Scientist: The target is the protein component of bacterial ribonuclease P. What is its binding site like?

Colleague: It spans helices, strands and loops, with hydrophobic side chains among many arginines. Every structure and binding outcome here is a computed prediction rather than a measurement.

Scientist: The target sequence is: MIDSCNQRTDFDLLKRSRRFSGRHYWMMFSPDATLARPRVAYAIGRNYGNAVQRNRIRRQSRSILRSHASSVPKGRYLIGVVRSTDGRTFSDLEVDLKTLISKVDNPK

The starting minibinder is: HEHMTEAEREMFLFNEMLSIMSKAFSTMDKIQKEGKKGENYKEYMRLFRKEKKQLKEVAKHFDFDEDFQSMVNEILNF

Co-folded model of the target and the binder:
Amino acid sequence: MIDSCNQRTDFDLLKRSRRFSGRHYWMMFSPDATLARPRVAYAIGRNYGNAVQRNRIRRQSRSILRSHASSVPKGRYLIGVVRSTDGRTFSDLEVDLKTLISKVDNPK
Amino acid sequence: HEHMTEAEREMFLFNEMLSIMSKAFSTMDKIQKEGKKGENYKEYMRLFRKEKKQLKEVAKHFDFDEDFQSMVNEILNF
């Protein structure tokens, strides 16, 4: 299960957090092993596409994280979508998000 | 910034928004503690109006989930 970032503290901690960039996503991560579940917020730039496209990518991103929740390290995440021309499959998004999440365990 | 990637620009812009929100929440706390009759009330309200305007400008670049939007709205509706 994945929780939502919905408190002032969540965003204060994310402000100073570690940043990651992938092919399709950007991500901020603030570790916190005391959390019962990962806390996630999503940011979609308005230049990504129209409202239908933005809602779709938000749903796809949520689905990816929920399906891998047990392997997502505990902490706070801000996940944004990089504008791209097109041609992305769900599998491309999944690979990219999983790759970013795997990086949070590395020192750099 | 001529050499920033799109991801870096969006992260920078979003981080600026988080900074503005942090300042706005702090100012809201000061307003509530000061009260309408406090010596610094008018100064804090002027600062808050500036922060709210800044938040509106940056926030329009993004589409948020409901929980994040609620945080933004808490400031905007204060």

What would you expect from changing the binder's histidine 61 to tyrosine?

Colleague: Expect roughly unchanged binding. Both residues, in the second helix, make a backbone-to-backbone hydrogen bond with target Arg46, which probably needs no particular ring. Histidine stays.

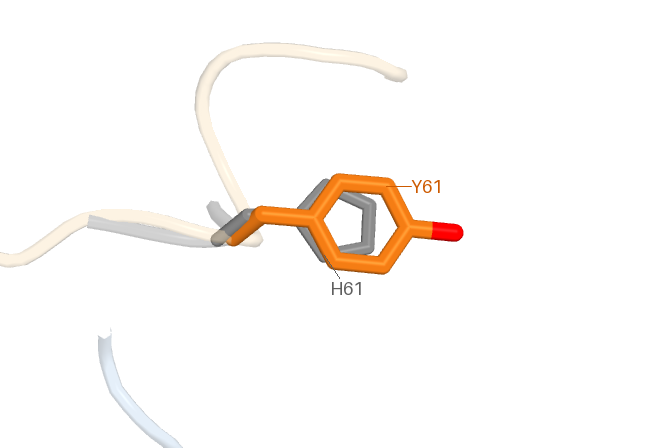
Histidine 61 to tyrosine, with the old side chain gray and the new one orange; target residues, otherwise blue, are too distant to appear. Here and below, any dashes link polar atoms that lie close in one sampled model; the text follows the consensus of the predictions, so the two can differ.

Scientist: Does glutamate 10 to glutamine reduce affinity?

Colleague: No, it raises predicted affinity. Both side chains reach from the first helix to lie against target Trp26 and hydrogen bond to it. Binder Asn15 gains contact with target Lys15, while binder Glu6 loses contacts with target Arg83. A neutral amide may be easier to bury beside Trp26 than a charge. This becomes the best design so far.

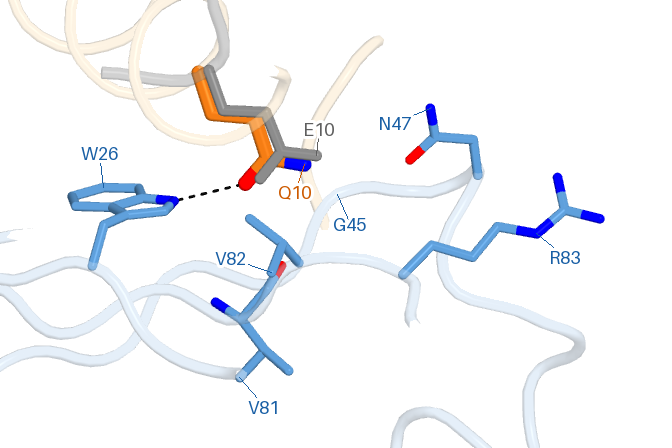
Glutamate 10 to glutamine, with target Trp26, Asn47, Val82 and Arg83.

Scientist: Characterise the effect of phenylalanine 64 to tryptophan on that design.

Colleague: Unfavourable: predicted binding suffers. Either ring, on the binder's strand, only grazes target Tyr42 and Arg58. The extra bulk may fit poorly, even though binder Lys60 gains a backbone hydrogen bond to target Arg46. The edit is dropped.

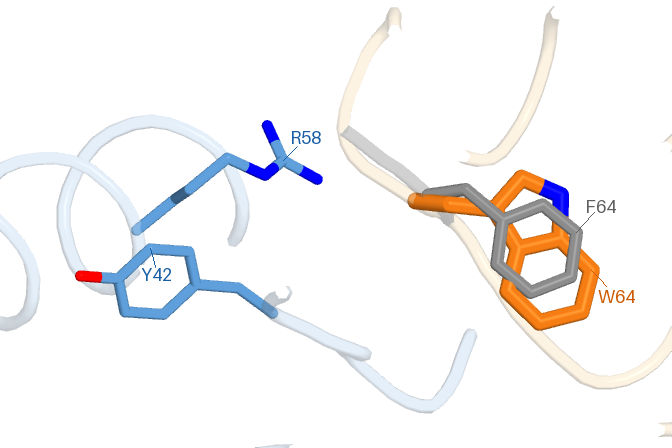
Phenylalanine 64 to tryptophan, beside target Tyr42 and Arg58.

Scientist: Would the lysine 60 to threonine variant hurt the binder's grip?

Colleague: No, binding is expected to hold steady. This second-helix position scarcely reaches target Arg46 with either side chain, so there seems little to lose. Lysine stays.

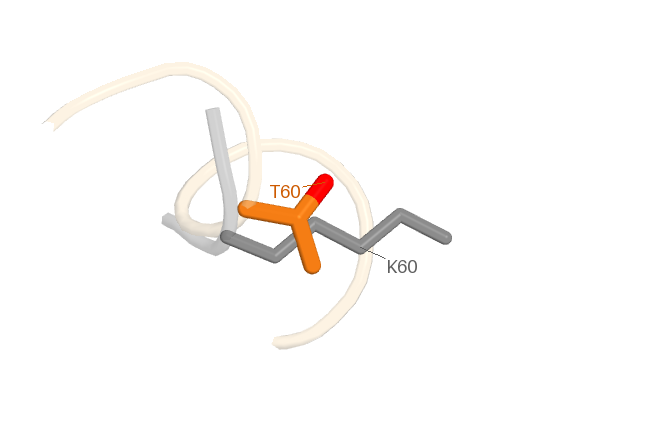
Lysine 60 to threonine, with no target residue near enough to show.

Scientist: Is binding gained or reduced with asparagine 15 to arginine?

Colleague: Neither; the prediction is about the same. Asparagine, in the first helix, rests against target Lys15. Arginine hydrogen bonds to that residue's backbone and contacts target Arg19 and Met28, but repulsion from Arg19 may cancel the benefit. It isn't kept.

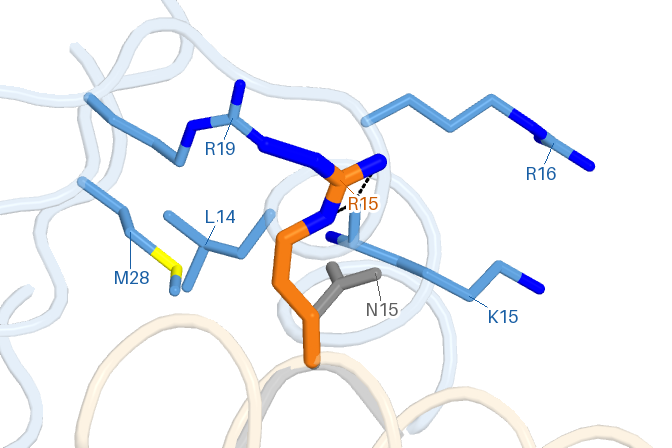
Asparagine 15 to arginine, among target Lys15, Arg19 and Met28.

Scientist: What would you expect from glutamine 10 to valine?

Colleague: Expect much weaker binding. Valine still touches target Trp26, but its side chain cannot hydrogen bond. Binder Glu6, Met11 and Asn15 also lose their respective contacts with target Val82, Met28 and Lys15. That suggests glutamine's hydrogen bond helps seat this stretch of helix. Glutamine stays.

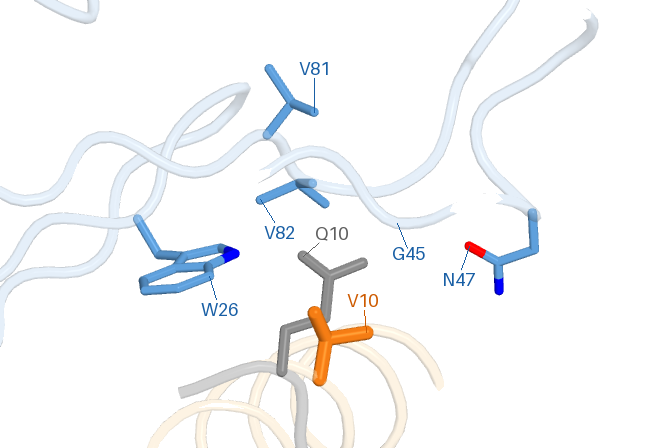
Glutamine 10 to valine, with target Trp26, Asn47 and Val82.

Scientist: Does phenylalanine 64 to tyrosine reduce affinity?

Colleague: No, predicted affinity stays about level. The similarly sized ring still only brushes target Tyr42 and Arg58. Binder Asp63 gains a salt bridge to target Arg46 as binder Phe62 loses its backbone hydrogen bond there, possibly an even trade. Tyrosine isn't adopted.

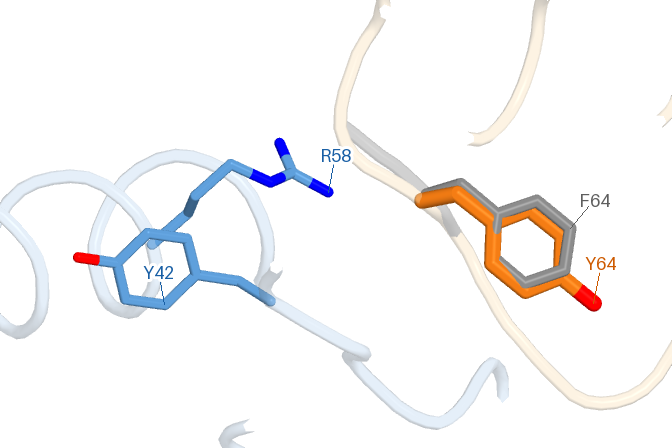
Phenylalanine 64 to tyrosine, beside target Tyr42 and Arg58.

Scientist: How would you characterise lysine 60 to aspartate?

Colleague: Neutral: modelled binding is essentially unaltered. An acid could attract target Arg46, but like lysine it hardly makes contact, so it is probably too peripheral to matter. The edit is set aside.

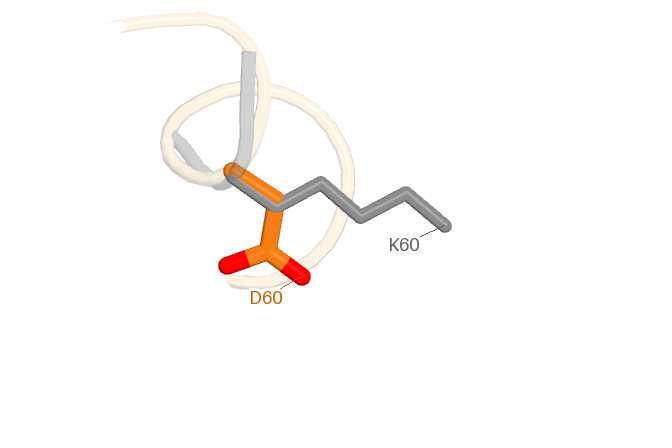
Lysine 60 to aspartate, with no target residue close enough to draw.

Scientist: Would the phenylalanine 64 to valine variant hurt the grip?

Colleague: No, it is predicted to improve it. Valine's contact with target Tyr42 and Arg58 is as marginal as the ring's, but binder Asp63 now settles against target Arg46, and binder Asp65 against Tyr42. Small, beta-branched valine suits strands and may let its neighbours sit closer. Carrying Gln10 and Val64, this is the best design so far.

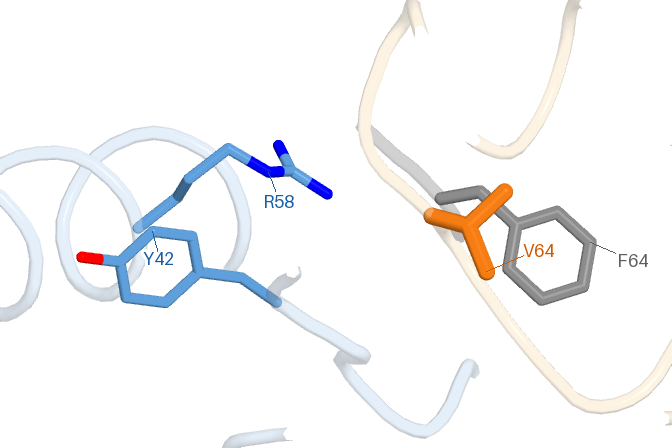
Phenylalanine 64 to valine, beside target Tyr42 and Arg58.

Scientist: Is binding gained or reduced with phenylalanine 14 to methionine?

Colleague: Gained, according to the prediction. Phenylalanine, in the first helix, meets target Trp26, Ala43 and Leu78. Methionine exchanges Ala43 for target Met28, and binder Val64 takes up Ala43. Binder Asp65 adds a backbone-to-backbone hydrogen bond with target Tyr42, though both aspartates lose their recent packing, and binder Asn15 shifts its hydrogen bond from target Arg19 to the Arg16 backbone. A flexible chain may fit this hydrophobic patch better than a rigid ring. Met14 joins the best design so far.

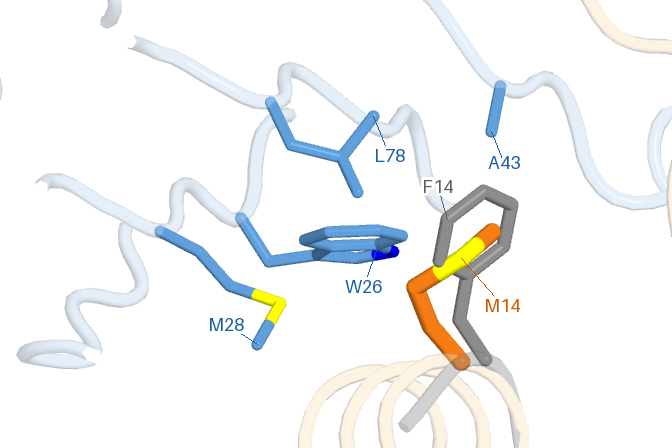
Phenylalanine 14 to methionine, with target Trp26, Met28, Ala43 and Leu78.

Scientist: What would you expect from lysine 60 to threonine on this updated design?

Colleague: Expect much the same binding. Both residues remain at the fringe of target Arg46, with no new interaction. Lysine is retained.

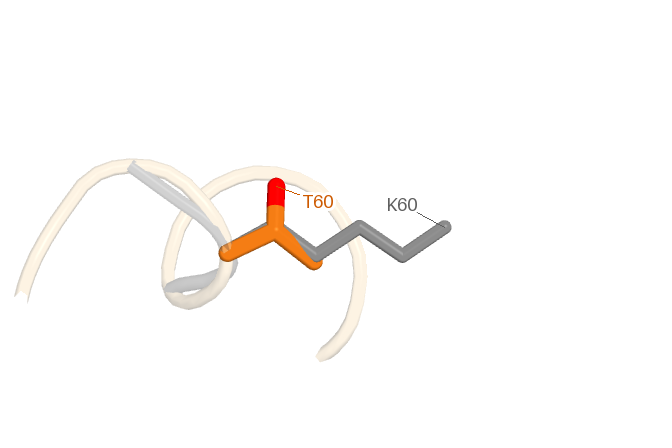
Lysine 60 to threonine, with no target residue within drawing range.

Scientist: Does asparagine 15 to glutamine reduce affinity?

Colleague: No, it leaves computed affinity about where it is. The longer amide hydrogen bonds to the target backbone at Lys15 instead of Arg16, and leans on Lys15. Binder Phe25 adds a backbone hydrogen bond to target Arg8, without evident benefit. Asparagine stays.

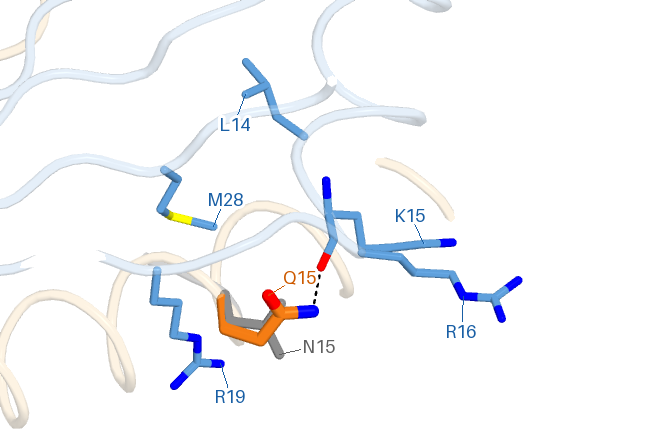
Asparagine 15 to glutamine, among target Lys15, Arg16 and Arg19.

Scientist: Characterise the effect of phenylalanine 25 to serine.

Colleague: Neutral: predicted binding barely moves. At this first-helix position, little serine touches target Arg8 as phenylalanine does, suggesting the ring is dispensable. The edit isn't carried forward.

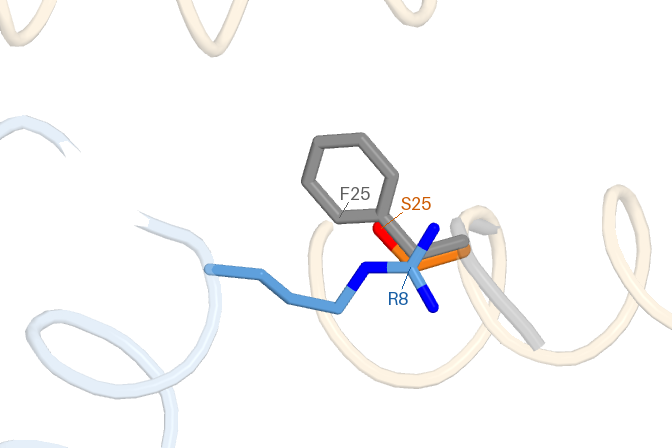
Phenylalanine 25 to serine, next to target Arg8.

Scientist: Would the serine 19 to aspartate variant hurt the grip?

Colleague: No, modelled binding holds steady. Serine, also in the first helix, just skims target Lys15, whereas aspartate lies against it and forms a salt bridge. The cost of stripping water from the charges may offset their attraction. Serine stays.

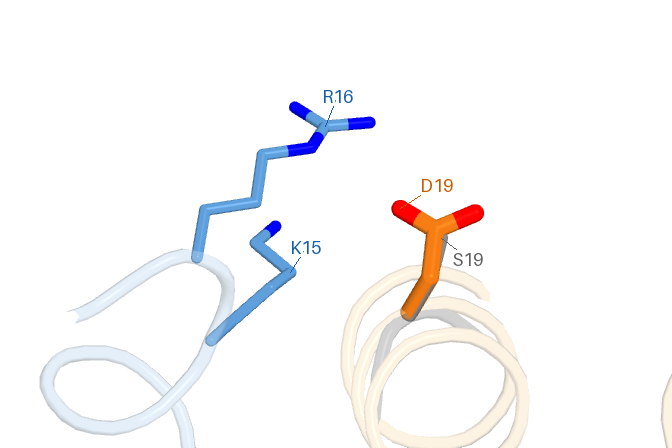
Serine 19 to aspartate, near target Lys15 and Arg16.

Scientist: Is binding gained or reduced with asparagine 15 to aspartate?

Colleague: Neither, as predicted. A salt bridge with target Arg19 replaces the hydrogen bond to the target's Arg16 backbone, apparently an exchange of similar value. Aspartate isn't kept.

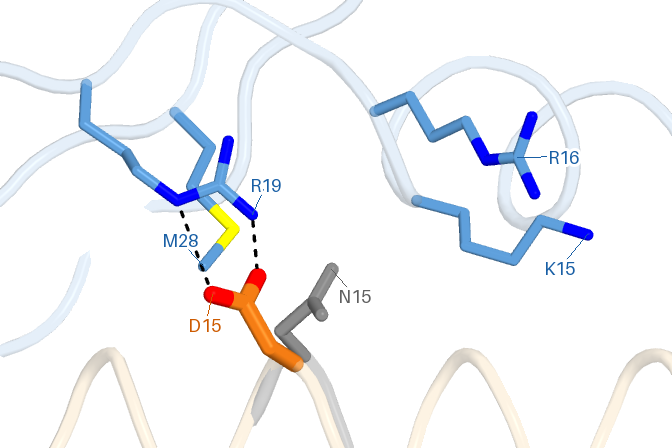
Asparagine 15 to aspartate, with target Lys15, Arg16, Arg19 and Met28.

Scientist: What would you expect from histidine 61 to glutamine?

Colleague: Expect little change in binding. The backbone hydrogen bond with target Arg46 persists, as it does with tyrosine, so the main chain seems to do the work. Histidine remains.

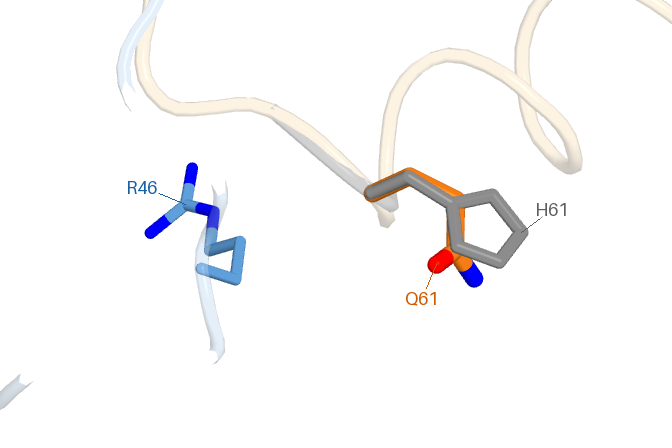
Histidine 61 to glutamine, beside target Arg46.

Scientist: Does asparagine 15 to glutamate reduce affinity?

Colleague: No, predicted affinity is similar. Glutamate gives up the bond to the target's Arg16 backbone, contacts target Met28 and Arg19, and forms a salt bridge with the latter. Arginine here fares about equally, so charge does not appear decisive. Asparagine stays.

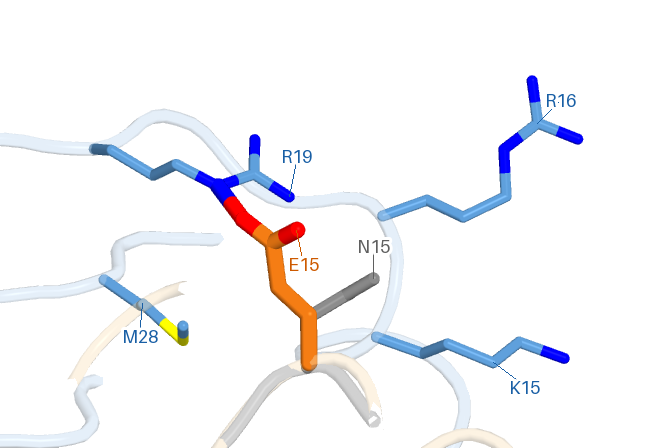
Asparagine 15 to glutamate, among target Arg16, Arg19 and Met28.

Scientist: Which design is best overall?

Colleague: The one combining glutamate 10 to glutamine, phenylalanine 64 to valine and phenylalanine 14 to methionine. It is predicted to bind far better than the start, and its interface is modelled with confidence.

Its sequence is: HEHMTEAERQMFLMNEMLSIMSKAFSTMDKIQKEGKKGENYKEYMRLFRKEKKQLKEVAKHFDVDEDFQSMVNEILNF

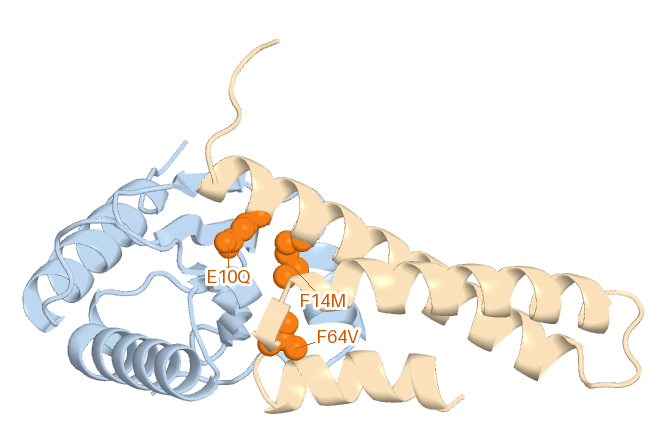
The whole final complex, with the target pale blue, the binder pale orange and side chains that differ from the start as orange spheres.

Scientist: So what does this target want from a binder?

Colleague: The predictions favour a neutral amide at binder position 10 that hydrogen bonds to target Trp26, a flexible hydrophobic chain at 14, and a compact, beta-branched residue at 64, within a stretch whose backbone pairs with target Tyr42, Ile44 and Arg46.

Around these, binder Leu18, Phe68 and Met71 gather on target Phe11, binder Asp63 forms salt bridges with target Arg54 and Arg58, and binder Asp29 pairs with target Arg8, although no variant tests those positions.

The predictions argue against valine at 10, which loses the hydrogen bond, and bulky tryptophan at 64. The substitutions at binder positions 15, 19, 25, 60 and 61 make little difference, so even on this positively charged site, an added salt bridge need not improve predicted binding.